Client: The target is a DUF1292 domain-containing protein from Erysipelotrichales: MKKLQSITMDGEEFLVIGIFTVEEKDYIALVKDKNIYLYQYQGHKDGTFEAFDIEDDDEFAAVVQEFEYIESNQLWDE

The starting nanobody, numbered sequentially along its chain, is: DVQLQESGGGLVQAGGSLRLSCAASGSTSNIKIRGWWRQAPGKEREFVARITRSGVTDLADSVKGRFTISIDSAENTLALQMNRLKPEDTAVYYCFAWSKGRYWGQGTQVTVSS

Computed backbone of the complex, before any changes:
């Protein structure tokens, strides 16, 4: 089991739970104060990344469904 | 941040009905998905129903035809109408909401006696 990495977004610190793919797009799951947050994830060549709000409601629902499947079956990176 | 409070749980005889409510407060304007999970003693938490802010619903097979989920967006209140209740429906029912994050209520007990 690995120590979770932390990142800062909008001046707040989050722990990274994991990265997952839905319909050829990548998403990142974060935790702060026991709450789970989901963002679109884009990695860059220099090892940095960006996280964006998921603004489309249908996209968000599909991402939530995949996250809940992963969480319920404990399928994060082995 | 979102605060959720369930109400409407209780004791009911098999075949009866209950209506659960979940009031949302705080930063509620961006709640995209609301719903219910339940947990019976000694069992894993089980999905019950969800509804998107555009009105698309999804219900677990075990409750389809018996439960209905709805939102009163003017009151920021989520409801679960539970009809033809069975002893197997006995559980703590948790309201949840997804906005930027996932938030849970504290749970309300539903007990269905035979």
């Amino acid at each position: 089991m690995k120590k979770l990495q932390s990142i800062t977004m909008d001046g707040e610190e989050f722990l990274v739970i994991g990265i997952f793919t839905v319909e050829e797009k990548d998403y990142i799951a974060l935790v702060k104060d026991k709450n789970i947050y989901l963002y679109q994830y884009q990695g860059h060549k220099d090892g940095t990344f960006e996280a964006f709000d998921i603004e489309d409601d249908d996209e968000f629902a599909a991402v939530v469904q995949e996250f809940e499947y992963i969480e319920s079956n404990q399928l994060w990176d082995e | 941040d979102v605060q959720l409070q369930e109400s409407g749980g209780g004791l009911v005889q098999a075949g009866g009905s209950l209506r659960l409510s979940c009031a949302a407060s705080g930063s509620t304007s961006n709640i995209k998905i609301r719903g219910w999970w339940r947990q019976a003693p000694g069992k894993e938490r089980e999905f019950v129903a969800r509804i998107t802010r555009s009105g698309v619903t999804d219900l677990a097979d075990s409750v389809k035809g018996r439960f209905t989920i709805s939102i009163d967006s003017a009151e920021n209140t989520l409801a679960l109408q539970m009809n033809r209740l069975k002893p197997e429906d006995t559980a703590v029912y948790y309201c949840f909401a997804w906005s930027k994050g996932r938030y849970w209520g504290q749970g309300t007990q539903v007990t269905v006696s035979s």

Consultant: Every structure and binding outcome here is predicted rather than measured.

Client: How does the binder's K100I variant stack up against the starting design on binding?

Consultant: Roughly level, by prediction. In CDR3, K100 only grazes the target's I36, Y37, L38 and D53. Isoleucine rests against target Y37 and Y39 and forms a backbone hydrogen bond with L38, while binder R45 gains a salt bridge to target E71. These contacts bring no clear benefit, so the starting design remains the current lead.

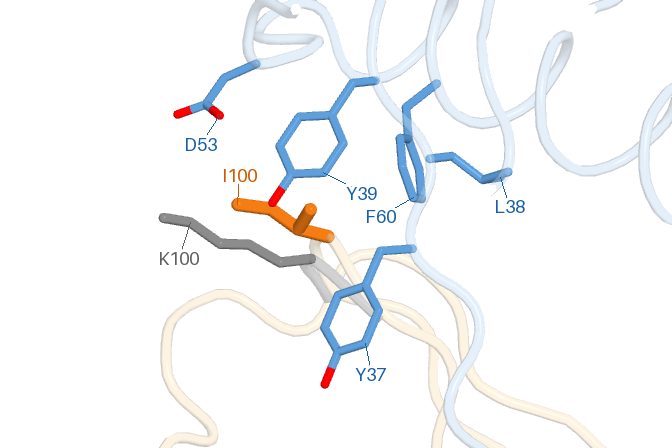
K100I near target Y37, L38 and Y39, with the old side chain gray, the new one orange and target residues blue. Here and below, any dashes link polar atoms that lie close in one sampled model; the text follows the consensus of the predictions, so the two can differ.

Client: Will W98H let the binder engage the target more strongly?

Consultant: No, far less strongly, the prediction says. W98 in CDR3 lies against a hydrophobic patch formed by target I36, L38, F60, V64 and F67, and hydrogen-bonds to target E68. The histidine variant cannot be placed reliably on the target. Its smaller, more polar ring probably covers that patch poorly.

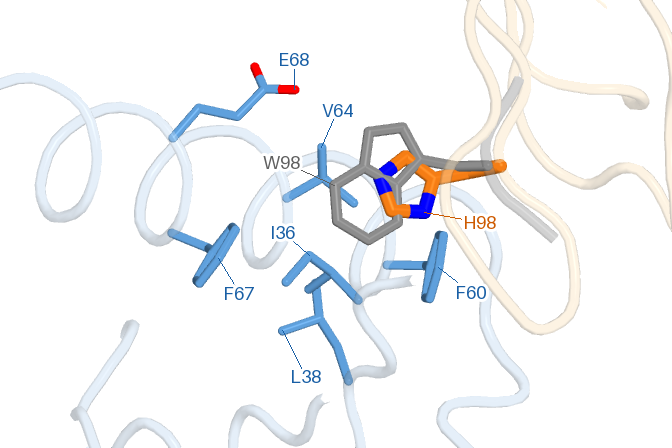
W98H beside target I36, L38, F60, V64, F67 and E68.

Client: Would the binder bind better or worse after W98Y?

Consultant: Worse, as modelled. Tyrosine keeps the hydrogen bond to target E68 and sits against F60, V64 and E68, but loses I36, L38 and F67. That suggests tryptophan's double ring is needed to span the target's helix and strand, and W98 stays.

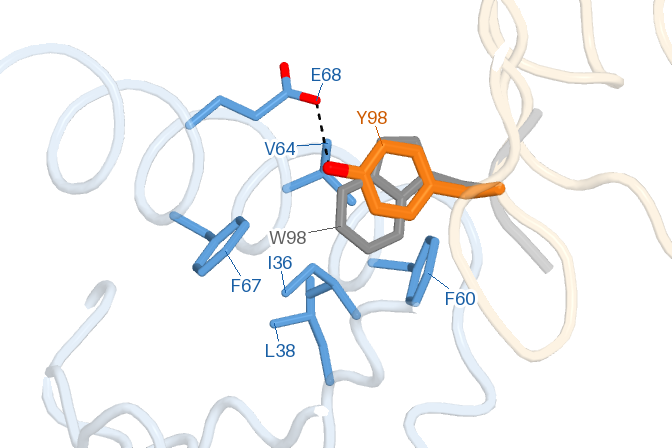
W98Y with target I36, L38, F60, V64, F67 and E68.

Client: How does K32M/W98H/K100I compare with the current lead?

Consultant: Far behind it in predicted binding. In the lead, K32 in CDR1 hydrogen-bonds to the backbone of target I54 and leans on F60, but the variant has no dependable bound arrangement to compare. W98H alone does similar damage and could account for this. K100I alone is neutral, and the effect of K32M is unknown.

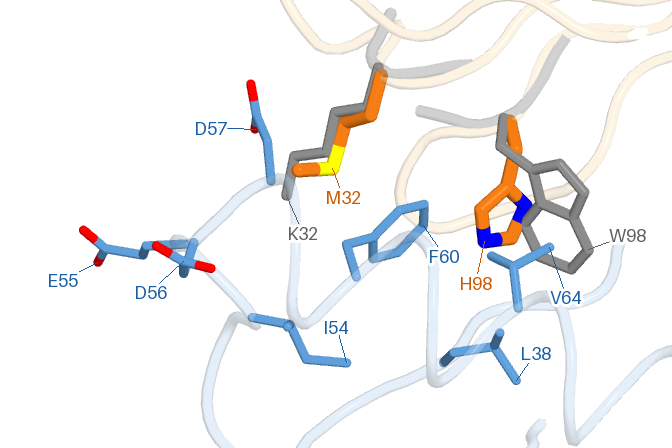
W98H and K32M laid onto the earlier design's pose, near target L38, I54, D57, F60 and V64.

Client: Will D58E/S99A/G101A give a stronger hold on the target?

Consultant: Yes, a stronger hold is predicted, and this becomes the current lead. In CDR3, G101 only skims target I36 and Y37, whereas alanine settles against Y37. Binder position 99 brushes target F60 either way. In CDR2, D58 has no lasting contact, and the longer glutamate just reaches target Q65. Replacing glycine may add packing and steady the loop, but the changes come together, so none can take the credit.

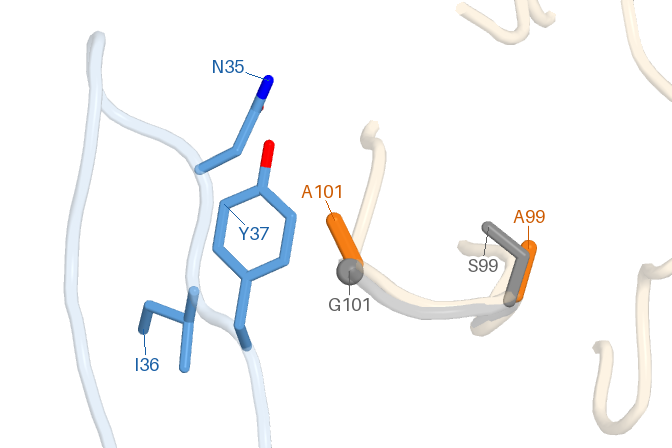
G101A and S99A beside target N35, I36 and Y37.

Client: Would binding be better or worse after I33A/A99I/R102P?

Consultant: Much worse, according to the prediction, which finds no trustworthy placement for it. In the lead, I33 in CDR1 nestles against target F60, A61 and V64. R102 in CDR3 pairs its backbone with target I36 and forms a salt bridge to E71. Alanine offers less hydrophobic surface, proline lacks both the charge and a backbone NH, and isoleucine at 99 adds bulk near target F60. Any of these could contribute, and none is kept.

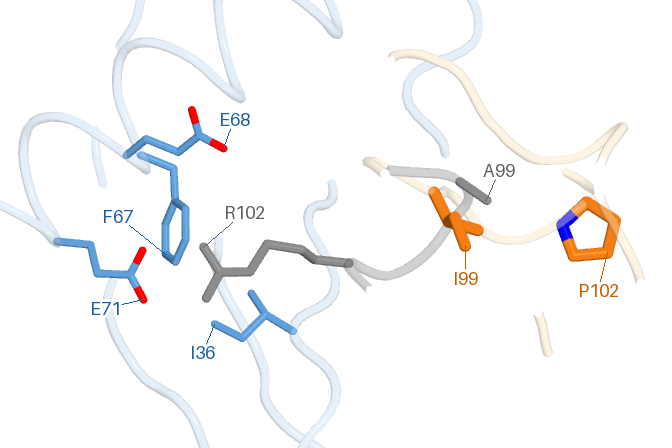
R102P and A99I laid onto the earlier design's pose, with target I36, F67, E68 and E71.

Client: Where does K32R stand against the current lead?

Consultant: Ahead of it in computed binding, so it is carried forward. Arginine keeps lysine's contacts with target F60 and the I54 backbone, then adds a hydrogen bond to the E55 backbone and a salt bridge to D57. Its broad, positively charged tip seems to suit this acidic stretch, where it can reach carbonyls and a carboxylate together.

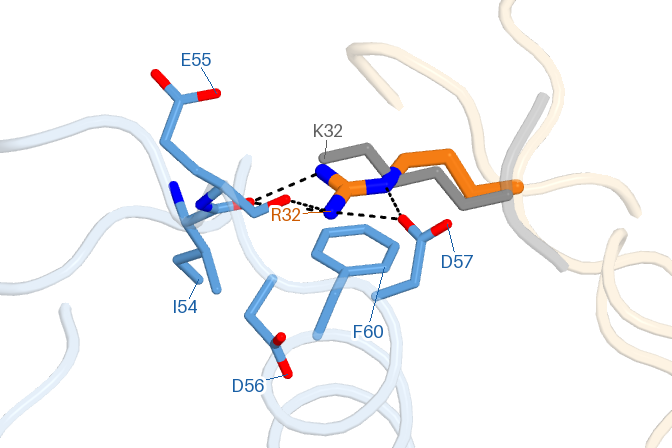
K32R among target I54, E55, D56, D57 and F60.

Client: Will R102S let the binder engage more strongly?

Consultant: No, it is expected to bind far less strongly. Serine preserves the backbone pairing with target I36 and makes further hydrogen bonds to N35 and I36, but the salt bridge to target E71 disappears. The new bonds apparently cannot replace a long, charged side chain, so R102 stays.

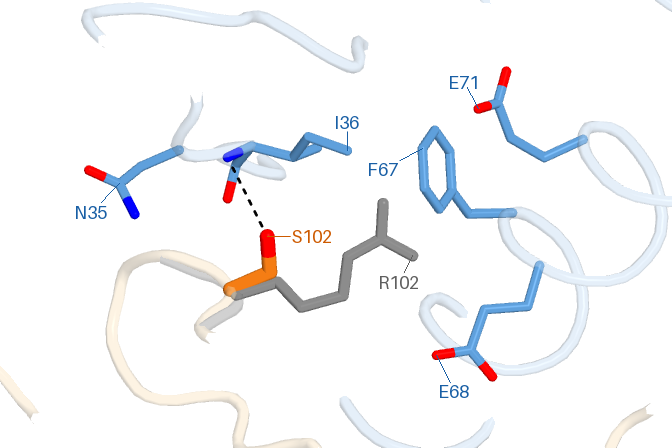
R102S near target N35, I36, E68 and E71.

Client: Would the binder do better or worse with R50P?

Consultant: Far worse, by prediction, and it is dropped. In the current lead, R50 in CDR2 hydrogen-bonds to target Q65 and the backbone of A61. Proline makes no persistent contact and may also distort the binder's backbone. Binder R45, F47 and R102 pick up contacts with target E68, but these do not make up the loss.

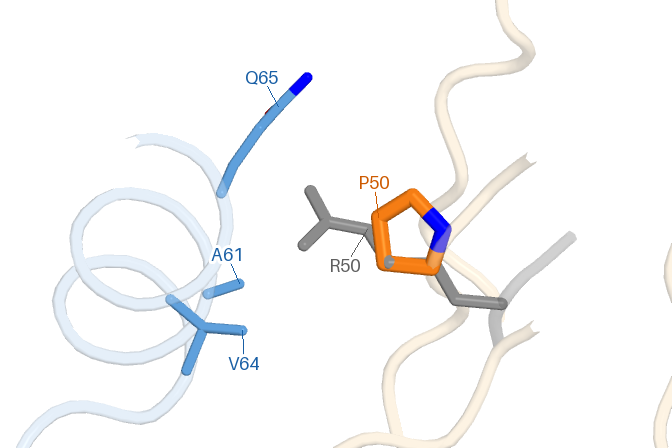
R50P opposite target A61, V64 and Q65.

Client: How does F96Y stack up against the current lead?

Consultant: It is predicted to come out ahead, and becomes the current lead. F96, at the base of CDR3, hardly reaches target E68. Tyrosine lies against that glutamate and hydrogen-bonds to it, so the added hydroxyl is a likely cause. Nearby, binder W98 now presses on E68 and R102 forms a salt bridge with it, although R50 loses its hydrogen bond to target Q65.

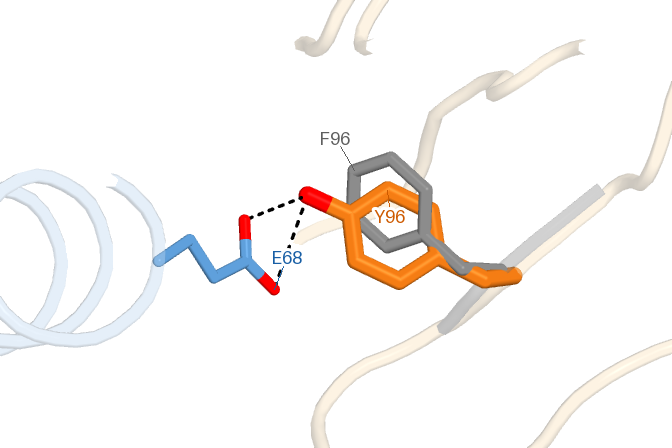
F96Y beside target E68.

Client: Will R50L make the binder engage more strongly?

Consultant: No, less strongly, as modelled. In this lead, binder R50 forms a salt bridge with target E68, and leucine trades it for packing against Q65. Together with the proline result, this suggests the position prefers a side chain that can make polar bonds to the target's helix. R50 is retained.

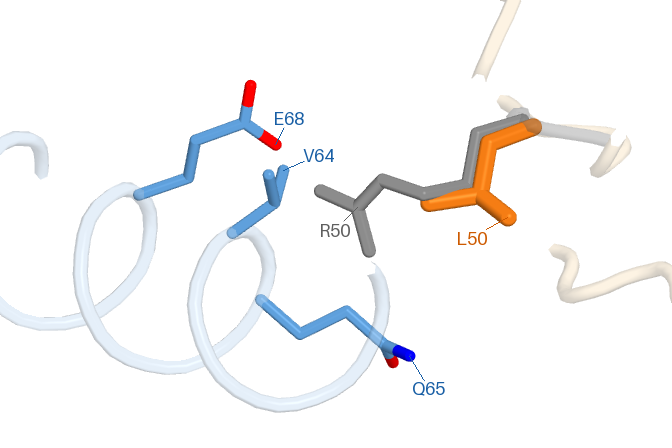
R50L near target V64, Q65 and E68.

Client: Would binding be better or worse after Y103F?

Consultant: Neither, it is expected to be similar. Either ring at this CDR3 position makes only glancing contact with target N35, so the hydroxyl seems to matter little. The lead keeps Y103.

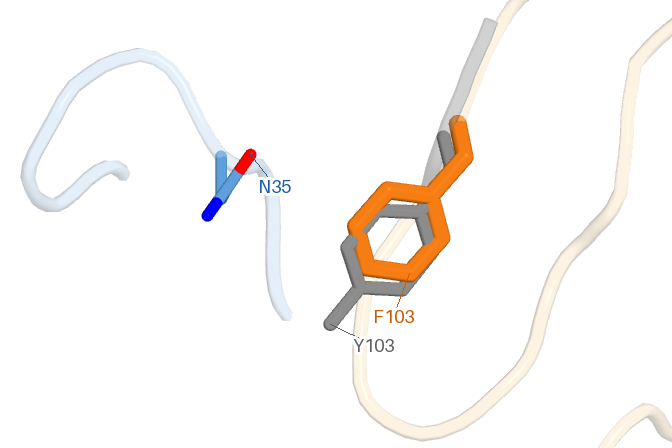
Y103F next to target N35.

Client: How does R102L fare against the current lead?

Consultant: Behind it in predicted binding, so it is set aside. Leucine keeps the backbone pairing with target I36 and adds packing there, but gives up arginine's salt bridges to E68 and E71. Binder W98 also stops pressing on target E68, while R50 gains contact with target Q65. As with serine, the backbone bond survives, which points to the lost charge as the cost.

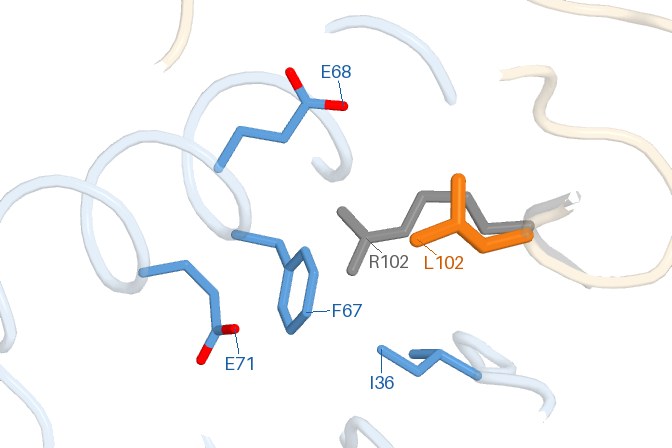
R102L with target I36, F67, E68 and E71.

Client: Will I33W/R50Y/A101F let the binder grip the target more strongly?

Consultant: No, the computed binding is far weaker, and the lead stands. Tryptophan at 33 still meets target A61 and V64 but loses F60. Tyrosine at 50 exchanges the salt bridge to target E68 for packing against Q65, and phenylalanine at 101 meets target N35 and Y37, as alanine already does. Binder Y96 also loses its contacts with E68, and W98 its packing there. The larger rings may shift the fit, though their separate effects are unresolved.

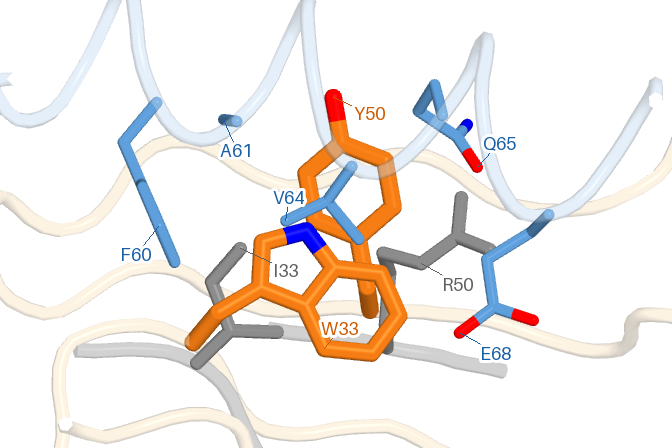
I33W and R50Y facing target F60, A61, V64, Q65 and E68.

Client: Would the binder bind better or worse after S54Q/V56T/E58D?

Consultant: Neither, the prediction is about the same, and these CDR2 changes are not adopted. S54 has no stable contact, whereas glutamine touches and hydrogen-bonds to target D57. Binder position 56 stays without a regular partner, and 58 grazes target Q65 with either acid. The contacts do not explain why the added bond yields no gain.

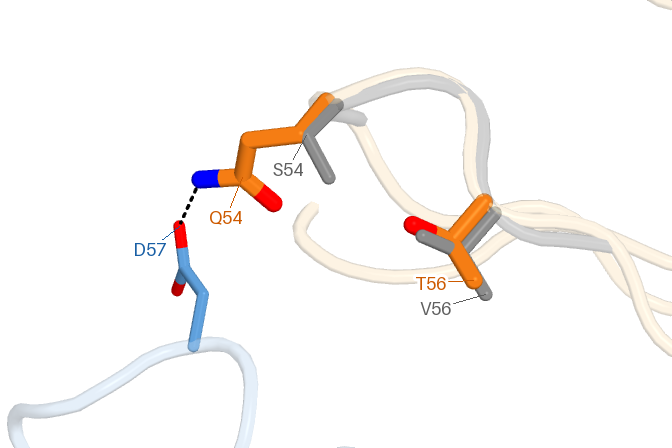
S54Q and V56T with target D57.

Client: How does R53S stack up against the current lead?

Consultant: Roughly level in modelled binding, so the lead keeps R53. This CDR2 arginine forms a salt bridge with target D57, which serine scarcely reaches. The bridge may be dispensable because binder R32 already pairs with that aspartate.

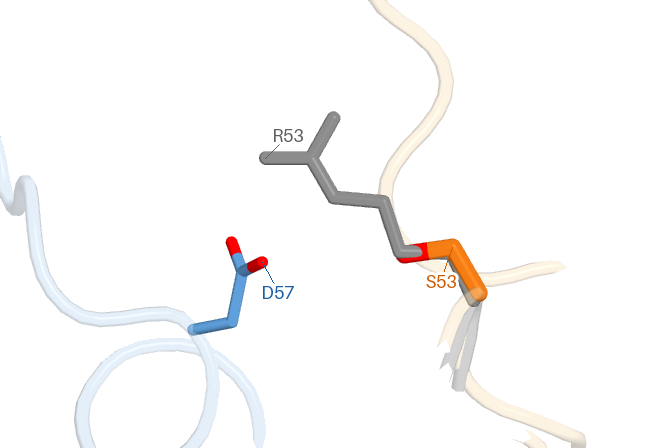
R53S beside target D57.

Client: Which design comes out best overall?

Consultant: The one carrying K32R/D58E/F96Y/S99A/G101A. It is predicted to bind far better than the start, with a confidently modelled interface. Its sequence is: DVQLQESGGGLVQAGGSLRLSCAASGSTSNIRIRGWWRQAPGKEREFVARITRSGVTELADSVKGRFTISIDSAENTLALQMNRLKPEDTAVYYCYAWAKARYWGQGTQVTVSS

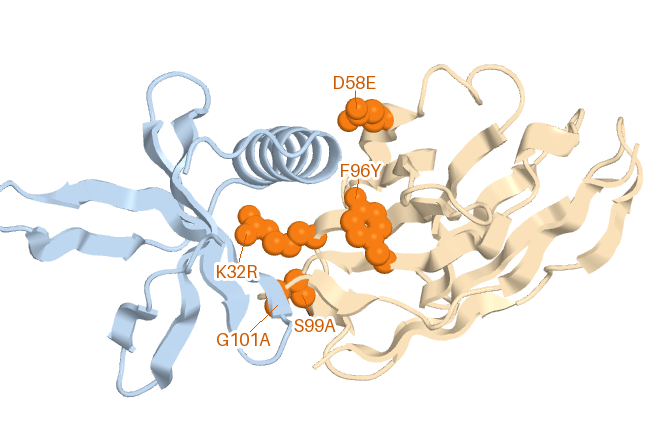
The whole final complex, with the target pale blue, the binder pale orange and side chains that differ from the start as orange spheres.

Client: What does this target want from a binder?

Consultant: The predictions favor a hydrophobic center bordered by partners for the target's acidic residues. At the center, binder W98 spans target I36, L38, F60, V64 and F67. Binder I33 covers target F60, A61 and V64, though its contribution is never isolated.

On one side, they favor arginine at binder position 32, bonding to the backbone of target I54, E55 and D56 and pairing with D57. On the other, they favor tyrosine at 96 and arginines at 50 and 102 around target E68, with R102 also reaching E71 and pairing with the I36 backbone. Binder E58, A99 and A101 are favored as a group, with A101 resting on target N35 and Y37.

They argue against smaller rings at 98, removing the charge at 50 or 102, and placing large aromatics at 33, 50 and 101 together. Both variants that introduce proline also fare very poorly. The changes tried at binder positions 53, 54, 56, 100 and 103 make little predicted difference, so a contact gained or lost does not by itself show that a design has improved or declined.